Side-chain replacements in a nanobody against an acylphosphatase

The target was an acylphosphatase from Chitinophagaceae.

Target sequence: MIKTVNITVYGKVQGVFYRASAKQMADNLGIQGWVKNTSQGNVAILATGDEFALQQFISWCKQGPSRALVTDVEINYCDTVLITGFTIIR

Starting nanobody binder, numbered sequentially along the chain: EVQLVESGGGLVQPGGSLRLSCAASGGTSSNDQDGWFRQAPGKEREFVAAINLGFGLIAYADSVKGRFTISADNSKNTAYLQMNSLKPEDTAVYYCAKRDVSGRIDWGQGTLVTVSS

Predicted starting complex, target first:
């Protein structure tokens, strides 16, 4: 079953290639959606995929790229949003 | 077509351990994702663990972190779930699953795990 999740990533997560790395991982897992930096210094993600792929993507989000220091990840499931591709929002 | 056969389920006391196996046959690939889901009576099927050796990813549901370990042996087309420190809440039918590169998911028929005194 396809599900959609809102993910908020806290920590030292901007300016460390988090968004580029997230897109690469999402494309590898077949996750659709987007990633952006927030004005509060966090990273926000909308991710749509099957539960198999989403759980692996979430696990990656808790780690992030090597330069990131992830301190918390907030996960909220929401109504399914069908999106083509995974994009970085500037 | 991929066929998946689970084994290793059974009755165990709280605090005990079980090791589940999932043997795959048919058109499998080393890039497939292997996973375990479970369904307790009256509940929805829930994610337990997944492994993707190609991307170096392992994921666990929060309820099993630190107690369960997933692994895979691609030479045997078999995935494993080592379940330690079992609790009554772990009682469920455990299903293995394999996801291919196209996103198709194949499911096993399930193996019953009962944790009870």
């Amino acid at each position: 079953m396809i599900k959609t999740v809102n993910i908020t990533v806290y920590g030292k997560v901007q300016g460390v290639f988090y968004r580029a790395s997230a897109k690469q991982m999402a494309d590898n897992l077949g996750i659709q959606g987007w990633v952006k930096n927030t004005s509060q210094g966090n990273v926000a993600i909308l991710a749509t995929g099957d539960e198999f792929a989403l759980q692996q993507f979430i696990s990656w989000c808790k780690q992030g790229p090597s330069r990131a220091l992830v301190t918390d990840v907030e996960i909220n499931y929401c109504d399914t949003v069908l999106i083509t591709g995974f994009t970085i929002i500037r | 077509e991929v066929q998946l056969v689970e084994s290793g389920g059974g009755l165990v006391q709280p605090g005990g351990s079980l090791r589940l196996s999932c043997a795959a046959s048919g058109g499998t690939s080393s890039n497939d994702q292997d996973g375990w889901f479970r369904q307790a009576p009256g509940k929805e099927r829930e994610f337990v663990a997944a492994i993707n050796l190609g991307f170096g990813l392992i994921a666990y549901a929060d309820s099993v972190k630190g107690r369960f370990t997933i692994s895979a042996d691609n030479s045997k087309n078999t995935a494993y779930l080592q379940m330690n420190s079992l609790k009554p809440e772990d009682t469920a039918v455990y299903y293995c699953a394999k996801r291919d590169v196209s996103g198709r998911i194949d499911w096993g028929q399930g193996t019953l795990v009962t944790v009870s005194s």

All structures and outcomes were computed rather than measured, with each replacement judged by how a structure prediction model rated the interface.

(1) Ala97Pro lowered predicted affinity relative to the starting design. In the binder's CDR3, Ala97 had rested against Phe52, an aromatic residue on a target helix. With proline, the model could not place the binder reliably, so no new contacts could be read. Proline restricts the backbone and lacks an amide hydrogen, which may have disturbed the base of the loop. The starting design remained the running best.

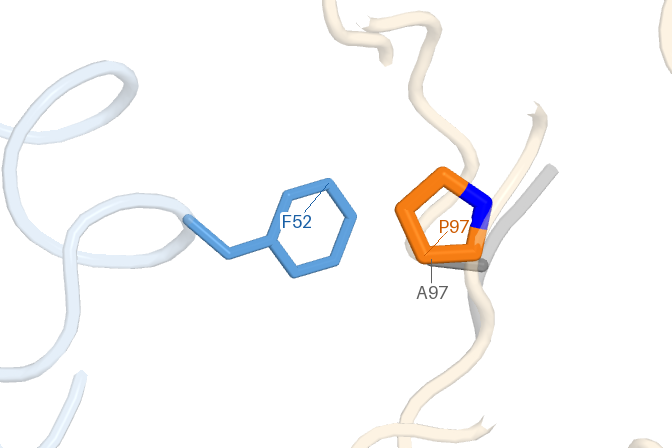
Ala97Pro is shown beside target Phe52, with the old side chain in gray, the new one in orange and target residues in blue. Throughout, dashed lines are the polar contacts of just the one model drawn; the text goes by what most predictions agree on, which may be fewer bonds.

(2) Phe55Leu/Ile58Phe raised predicted affinity. Both positions lie in the binder's CDR2. Leu55 lay against target Asn28 and Leu29, as phenylalanine had, and Phe58 kept the hydrogen bond to target Ser59, which came from the binder's backbone and needed no particular side chain. The unchanged contacts did not explain the gain, and neither replacement could be credited alone. Both were carried forward in the new running best.

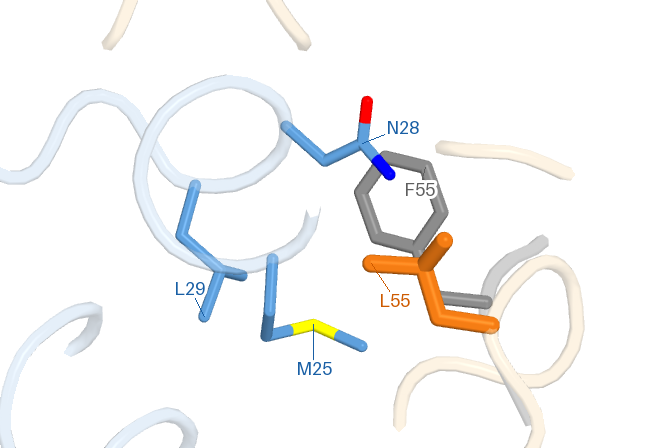
Phe55Leu is shown with target Met25, Asn28 and Leu29.

(3) Ala50Gly/Arg99Lys was predicted to bind much more weakly than the running best. In the binder's CDR2, Ala50 had contacted target Phe52 and Gln56, whereas glycine only grazed Gln56. In CDR3, Lys99 preserved arginine's salt bridge to target Asp50 and its contact with Phe52, but lost the hydrogen bond to the backbone of target Leu29. Lysine's single amino group probably could not bridge as many partners as a guanidinium group, although the missing methyl at binder position 50 may also have mattered. Neither replacement was kept.

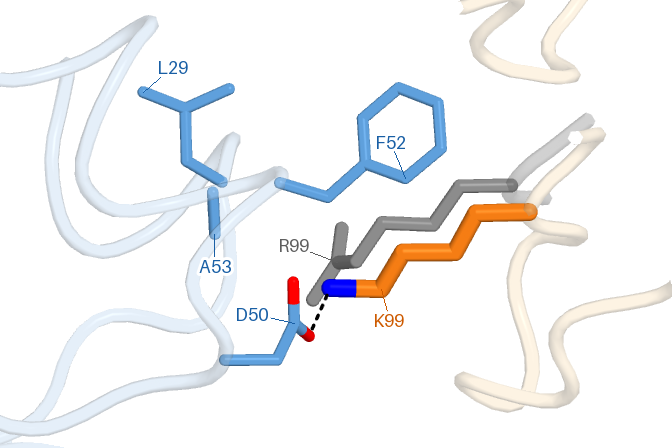
Arg99Lys is shown with target Leu29, Asp50, Phe52 and Ala53.

(4) Asn52Lys was inferior by the score and was dropped. Asn52, in the binder's CDR2, had made only glancing contact with target Leu29 and Gln56, and lysine added an equally faint approach to Asn28. Nearby, binder Leu55 lost its contact with target Leu29, while binder Leu57 gained one, along with a backbone hydrogen bond to Gln56. The long, charged side chain apparently rearranged its neighbors without finding an acidic partner.

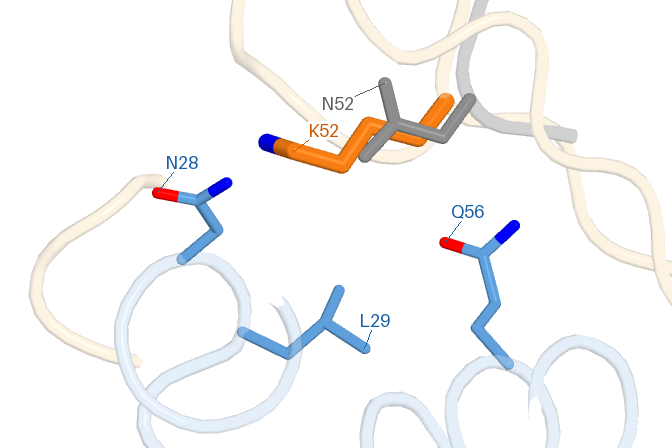
Asn52Lys is shown with target Asn28, Leu29 and Gln56.

(5) With Gly35Ile/Ile105Phe, predicted affinity fell steeply. Binder Gly35 in CDR1 had just brushed target Phe52, and binder Ile105 in CDR3 had packed against the same ring. The variant yielded no dependable model of the complex. Both replacements added bulk around Phe52, so crowding was a plausible cause, but this pair could not show which was responsible. The running best was unchanged.

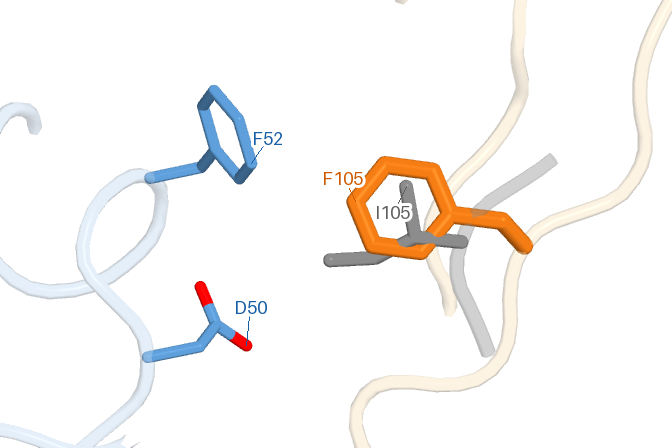
Ile105Phe is shown with target Asp50 and Phe52.

(6) Asn31Ser was predicted to bind more tightly. Neither asparagine nor serine at this CDR1 position of the binder touched the target consistently. Elsewhere, binder Arg99 gained contact with target Ala53, and binder Ala50 lost contact with target Gln56. Any benefit was presumably indirect, perhaps through the shape of the loop. Ser31 joined Leu55 and Phe58 in the running best.

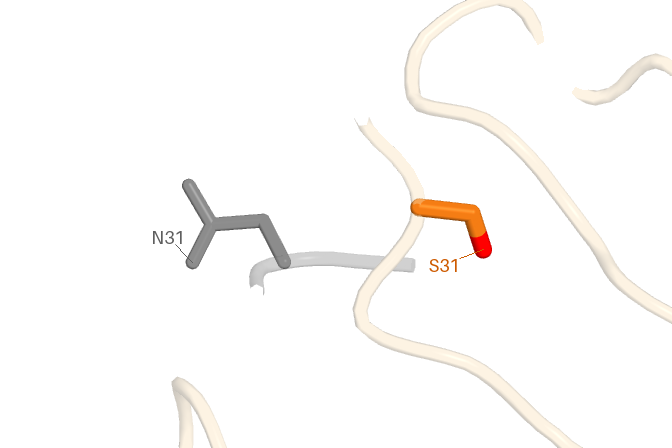
Asn31Ser is shown with the old binder laid onto the new pose and no target residue near enough to draw.

(7) Arg99Ser caused a large fall in predicted affinity and was discarded. The binder's arginine had lain along target Asp50, Phe52 and Ala53, pairing its charge with Asp50 and donating a hydrogen bond to the Leu29 backbone. With serine, the binder's placement became uncertain. A short, neutral side chain could presumably supply neither the reach nor the charge for these interactions.

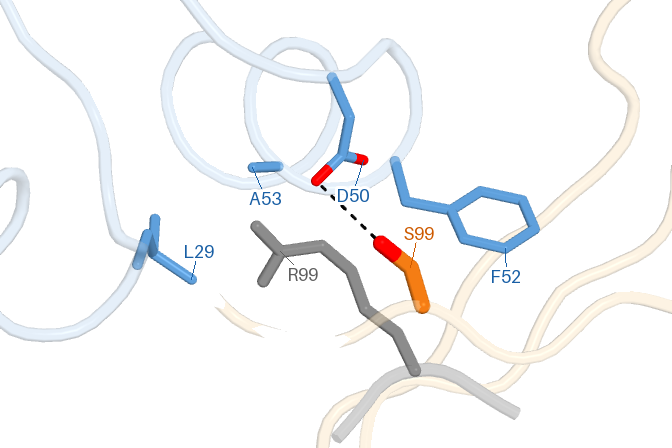
Arg99Ser is shown with target Leu29, Asp50, Phe52 and Ala53.

(8) Leu55Ser was far inferior by the score. The binder's leucine had covered target Asn28 and Leu29, but serine made no lasting contact. Binder Gln33 also stopped packing against target Gln56, and binder Asn52 lost a hydrogen bond that it made to Gln56 in the running best, although binder Ala50 and Ala59 gained contact there. Removing the nonpolar cover from this helix seemed to shift the wider interface. Leu55 was retained.

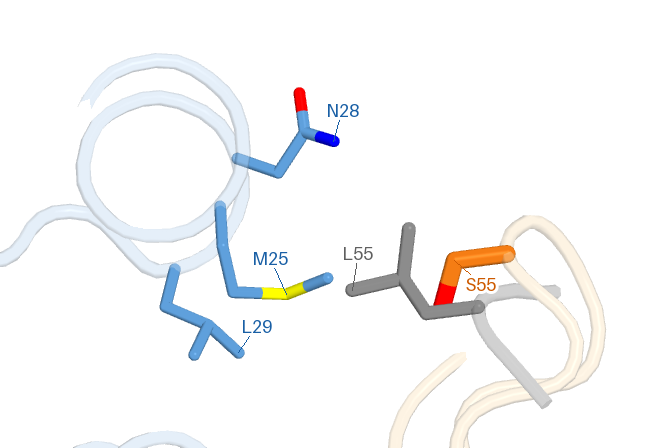
Leu55Ser is shown with target Met25, Asn28 and Leu29.

(9) Leu55Asn reduced predicted affinity, though by less than serine had. The binder's asparagine only skimmed target Met25 and Leu29, and the packing of binder Gln33 against target Gln56 was again lost. Asparagine resembles leucine in size, so the result suggested that filling the space was not enough, and that a polar amide suited these hydrophobic target side chains poorly. The running best again kept leucine.

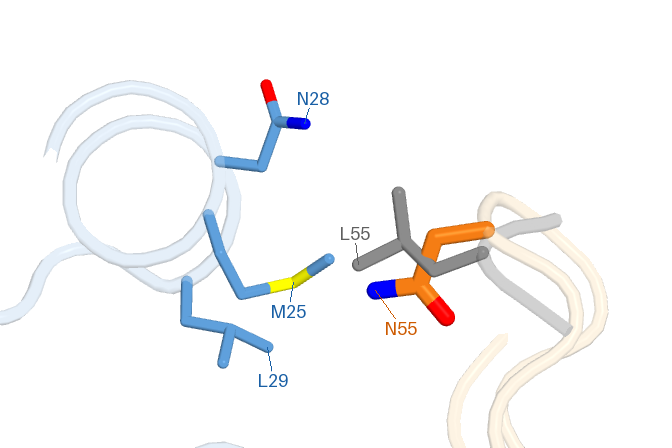
Leu55Asn is shown with target Met25, Asn28 and Leu29.

(10) Arg99Ile was predicted to bind far more weakly and was set aside. As with serine, no reliable binding arrangement emerged. Isoleucine offered nonpolar surface, but it could neither pair with target Asp50 nor donate a side-chain hydrogen bond to the target Leu29 backbone. Binder position 99 therefore appeared to need arginine's polar tip and length, beyond simple packing against target Phe52.

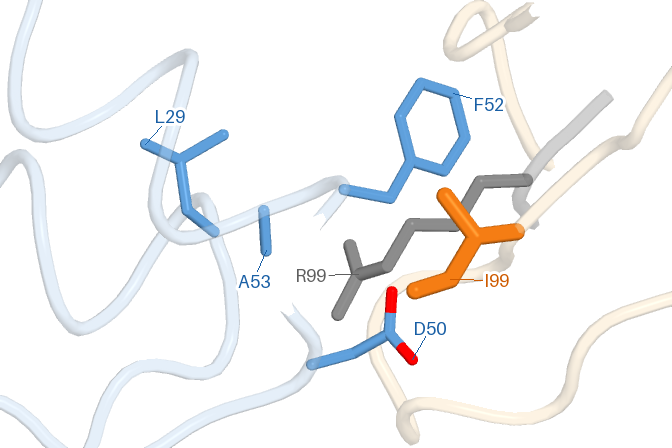
Arg99Ile is shown with target Leu29, Asp50, Phe52 and Ala53.

(11) Asp34Val left predicted affinity essentially unchanged. At this CDR1 position of the binder, aspartate and valine both made only marginal contact with target Phe52. Exchanging a charge for a hydrophobic group probably mattered little because neither engaged the ring closely. The running best retained Asp34.

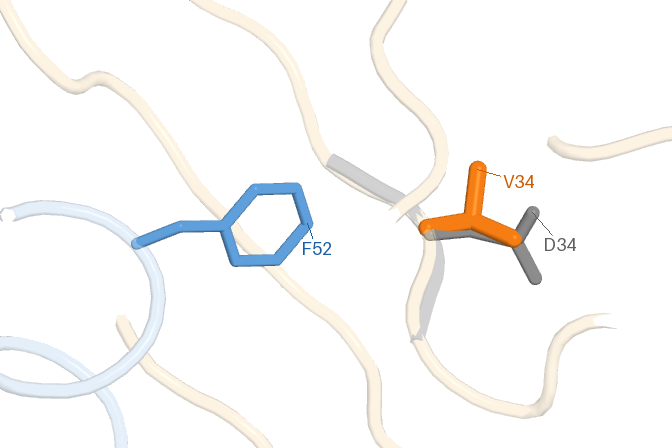
Asp34Val is shown with target Phe52.

(12) Ala97Arg sharply lowered predicted affinity. The new binder arginine kept alanine's contact with target Phe52 and formed a salt bridge to target Asp50, but binder Arg99 lost both its salt bridge and its packing with that aspartate. The hydrogen bond from binder Asn52 to target Gln56 also disappeared, and some added packing elsewhere did not compensate. The new charge seemed to displace a well-placed partner instead of adding to it, and Ala97 stayed.

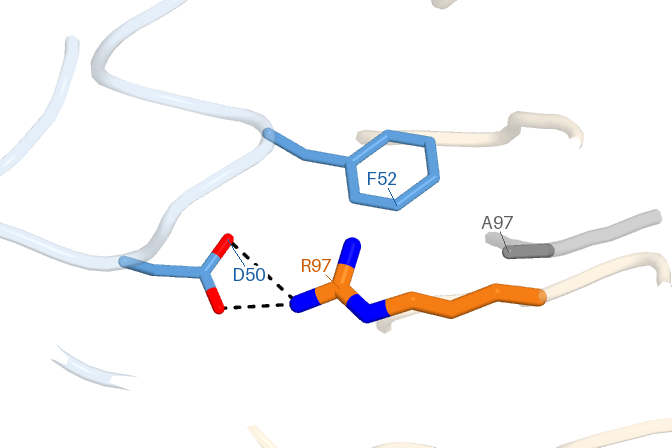
Ala97Arg is shown with target Asp50 and Phe52.

(13) Leu57Ile was superior by the score. In the binder's CDR2, leucine had contacted target Met25, Gln56 and Trp60. Isoleucine kept Met25 and Gln56 but gave up Trp60, while neighboring binder Leu55 gained contact with Met25. Moving the branch closer to the backbone preserved the hydrophobic character and may have let the two side chains fit together better over the methionine. Ile57 entered the running best alongside Ser31, Leu55 and Phe58.

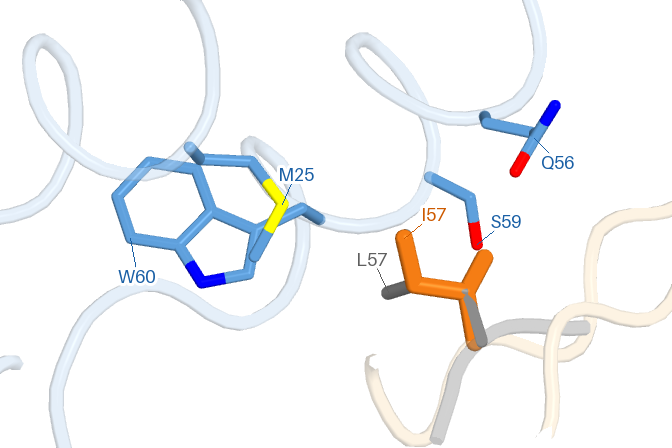
Leu57Ile is shown with target Met25, Gln56, Ser59 and Trp60.

(14) For Gln33Thr/Leu55Tyr, predicted affinity dropped greatly. In the binder's CDR1, Thr33 still lay against target Phe52 and Gln56 but lacked glutamine's hydrogen bond to Gln56, and binder Asn52 lost its bond to that residue too. Binder Tyr55 touched target Asn28 while giving up Met25 and Leu29. A new backbone hydrogen bond from binder Ile57 to Gln56 did not offset the changes. Either the shorter threonine or the larger, more polar tyrosine could have been responsible, and neither was kept.

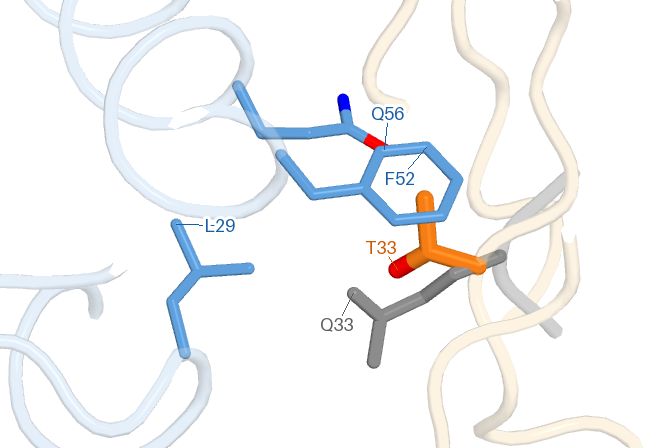
Gln33Thr is shown with target Leu29, Phe52 and Gln56.

(15) Asn52Ser/Leu55Ile was predicted to bind more weakly. Binder Ser52 preserved the hydrogen bond to target Gln56, and binder Ile55 contacted the same Met25, Asn28 and Leu29 as leucine. Binder Gln33 stopped packing against Gln56, while binder Ala50 began to. These small shifts did not clearly explain the decline or assign it to either replacement, and the running best stood.

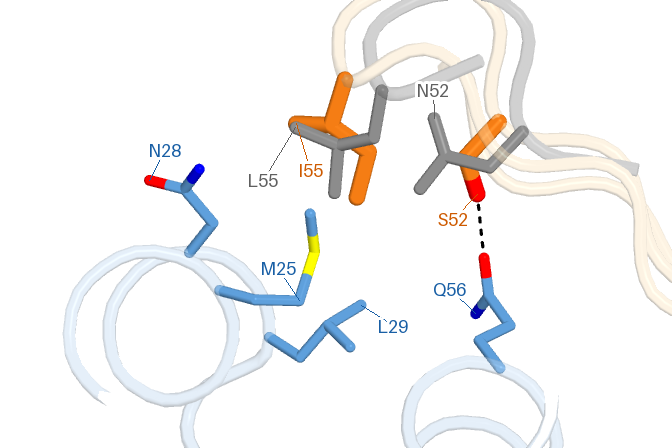
Asn52Ser/Leu55Ile is shown with target Met25, Asn28, Leu29 and Gln56.

(16) Phe58Ile made no appreciable difference to predicted affinity. This return to the binder's starting residue preserved the backbone hydrogen bond to target Ser59. A contact made through the main chain was consistent with tolerance of either side chain, and Phe58 remained in the running best.

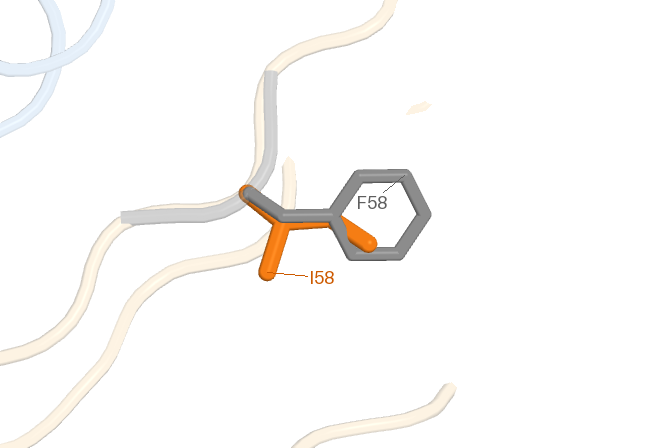
Phe58Ile is shown with no target residue near enough to draw.

(17) Gly35Tyr was much inferior by the score and was not carried forward. Where the binder's glycine had lightly touched target Phe52, tyrosine introduced a large ring, and the model no longer settled on a trustworthy complex. The slight contact of glycine may have reflected space left open for the target's own side chain.

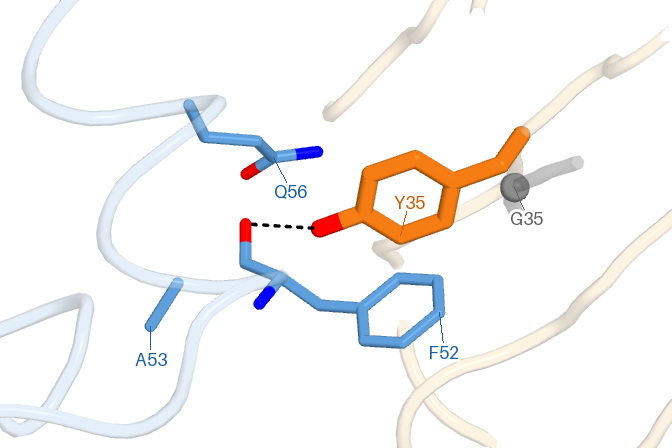
Gly35Tyr is shown with target Phe52, Ala53 and Gln56.

(18) Leu55Phe was about level with the running best by the score, so leucine stayed. The binder's phenylalanine contacted target Met25 and Asn28 but not Leu29, suggesting that either hydrophobic side chain could cover this patch adequately. Thus neither replacement from variant 2 had a clear effect when reversed alone in this later background, and the source of that earlier gain remained unresolved.

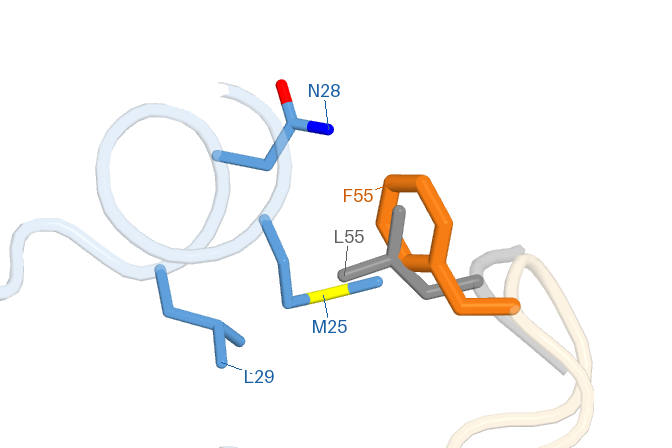
Leu55Phe is shown with target Met25, Asn28 and Leu29.

(19) Gly35Leu produced a large drop in predicted affinity and was not adopted. Glycine's slight contact with target Phe52 again gave way to an uncertain placement of the binder. Aliphatic and aromatic side chains had now each done this alone, which pointed to a lack of room at binder position 35, although a need for glycine's backbone flexibility could not be excluded.

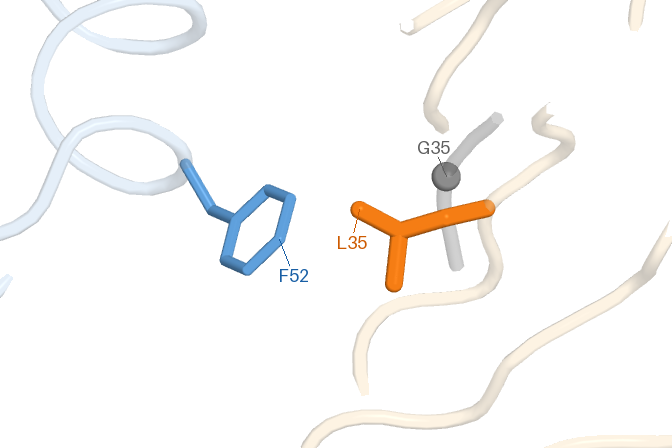
Gly35Leu is shown with target Phe52.

The best design overall was variant 13, carrying Asn31Ser/Phe55Leu/Leu57Ile/Ile58Phe. It was predicted to bind much more tightly than the starting design, and its interface was modelled with confidence.

Final sequence: EVQLVESGGGLVQPGGSLRLSCAASGGTSSSDQDGWFRQAPGKEREFVAAINLGLGIFAYADSVKGRFTISADNSKNTAYLQMNSLKPEDTAVYYCAKRDVSGRIDWGQGTLVTVSS

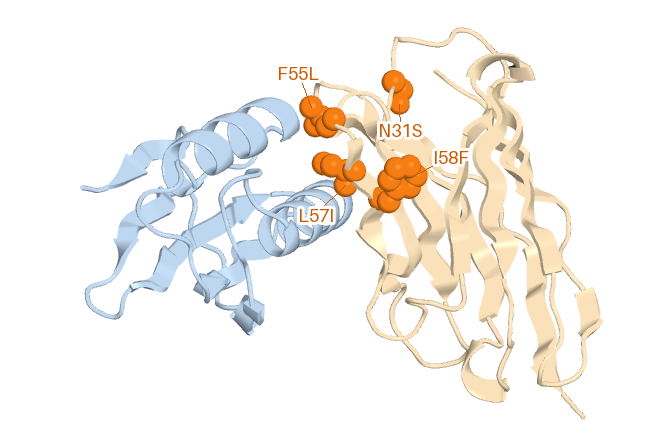
The whole final complex is shown with the target in pale blue, the binder in pale orange and the side chains that differ from the start as orange spheres.

Against this target, the predictions favored a close enclosure of its Phe52 by binder Gln33, Phe37, Ala50, Ala97, Arg99 and Ile105, with glycine at binder position 35 and alanine at 97 apparently leaving room for the ring. They favored arginine at binder position 99, able to reach both target Asp50 and the Leu29 backbone. Over target Met25, Asn28 and Leu29 they favored hydrophobic cover, with leucine or phenylalanine at binder position 55 and isoleucine at 57.

The best model also held target Gln56 through hydrogen bonds from the amides of binder Gln33 and Asn52, and target Ser59 through the backbone of binder position 58, where phenylalanine and isoleucine served about equally. Serine was preferred to asparagine at binder position 31, away from direct contact. The packing of binder Phe47 against target Gln55 and the salt bridge from binder Asp62 to target Lys62 were present but untested.

The predictions argued against bulk at binder position 35, proline or a competing arginine at 97, lysine at 52, small polar side chains at 55, and any loss of the long, charged side chain at 99.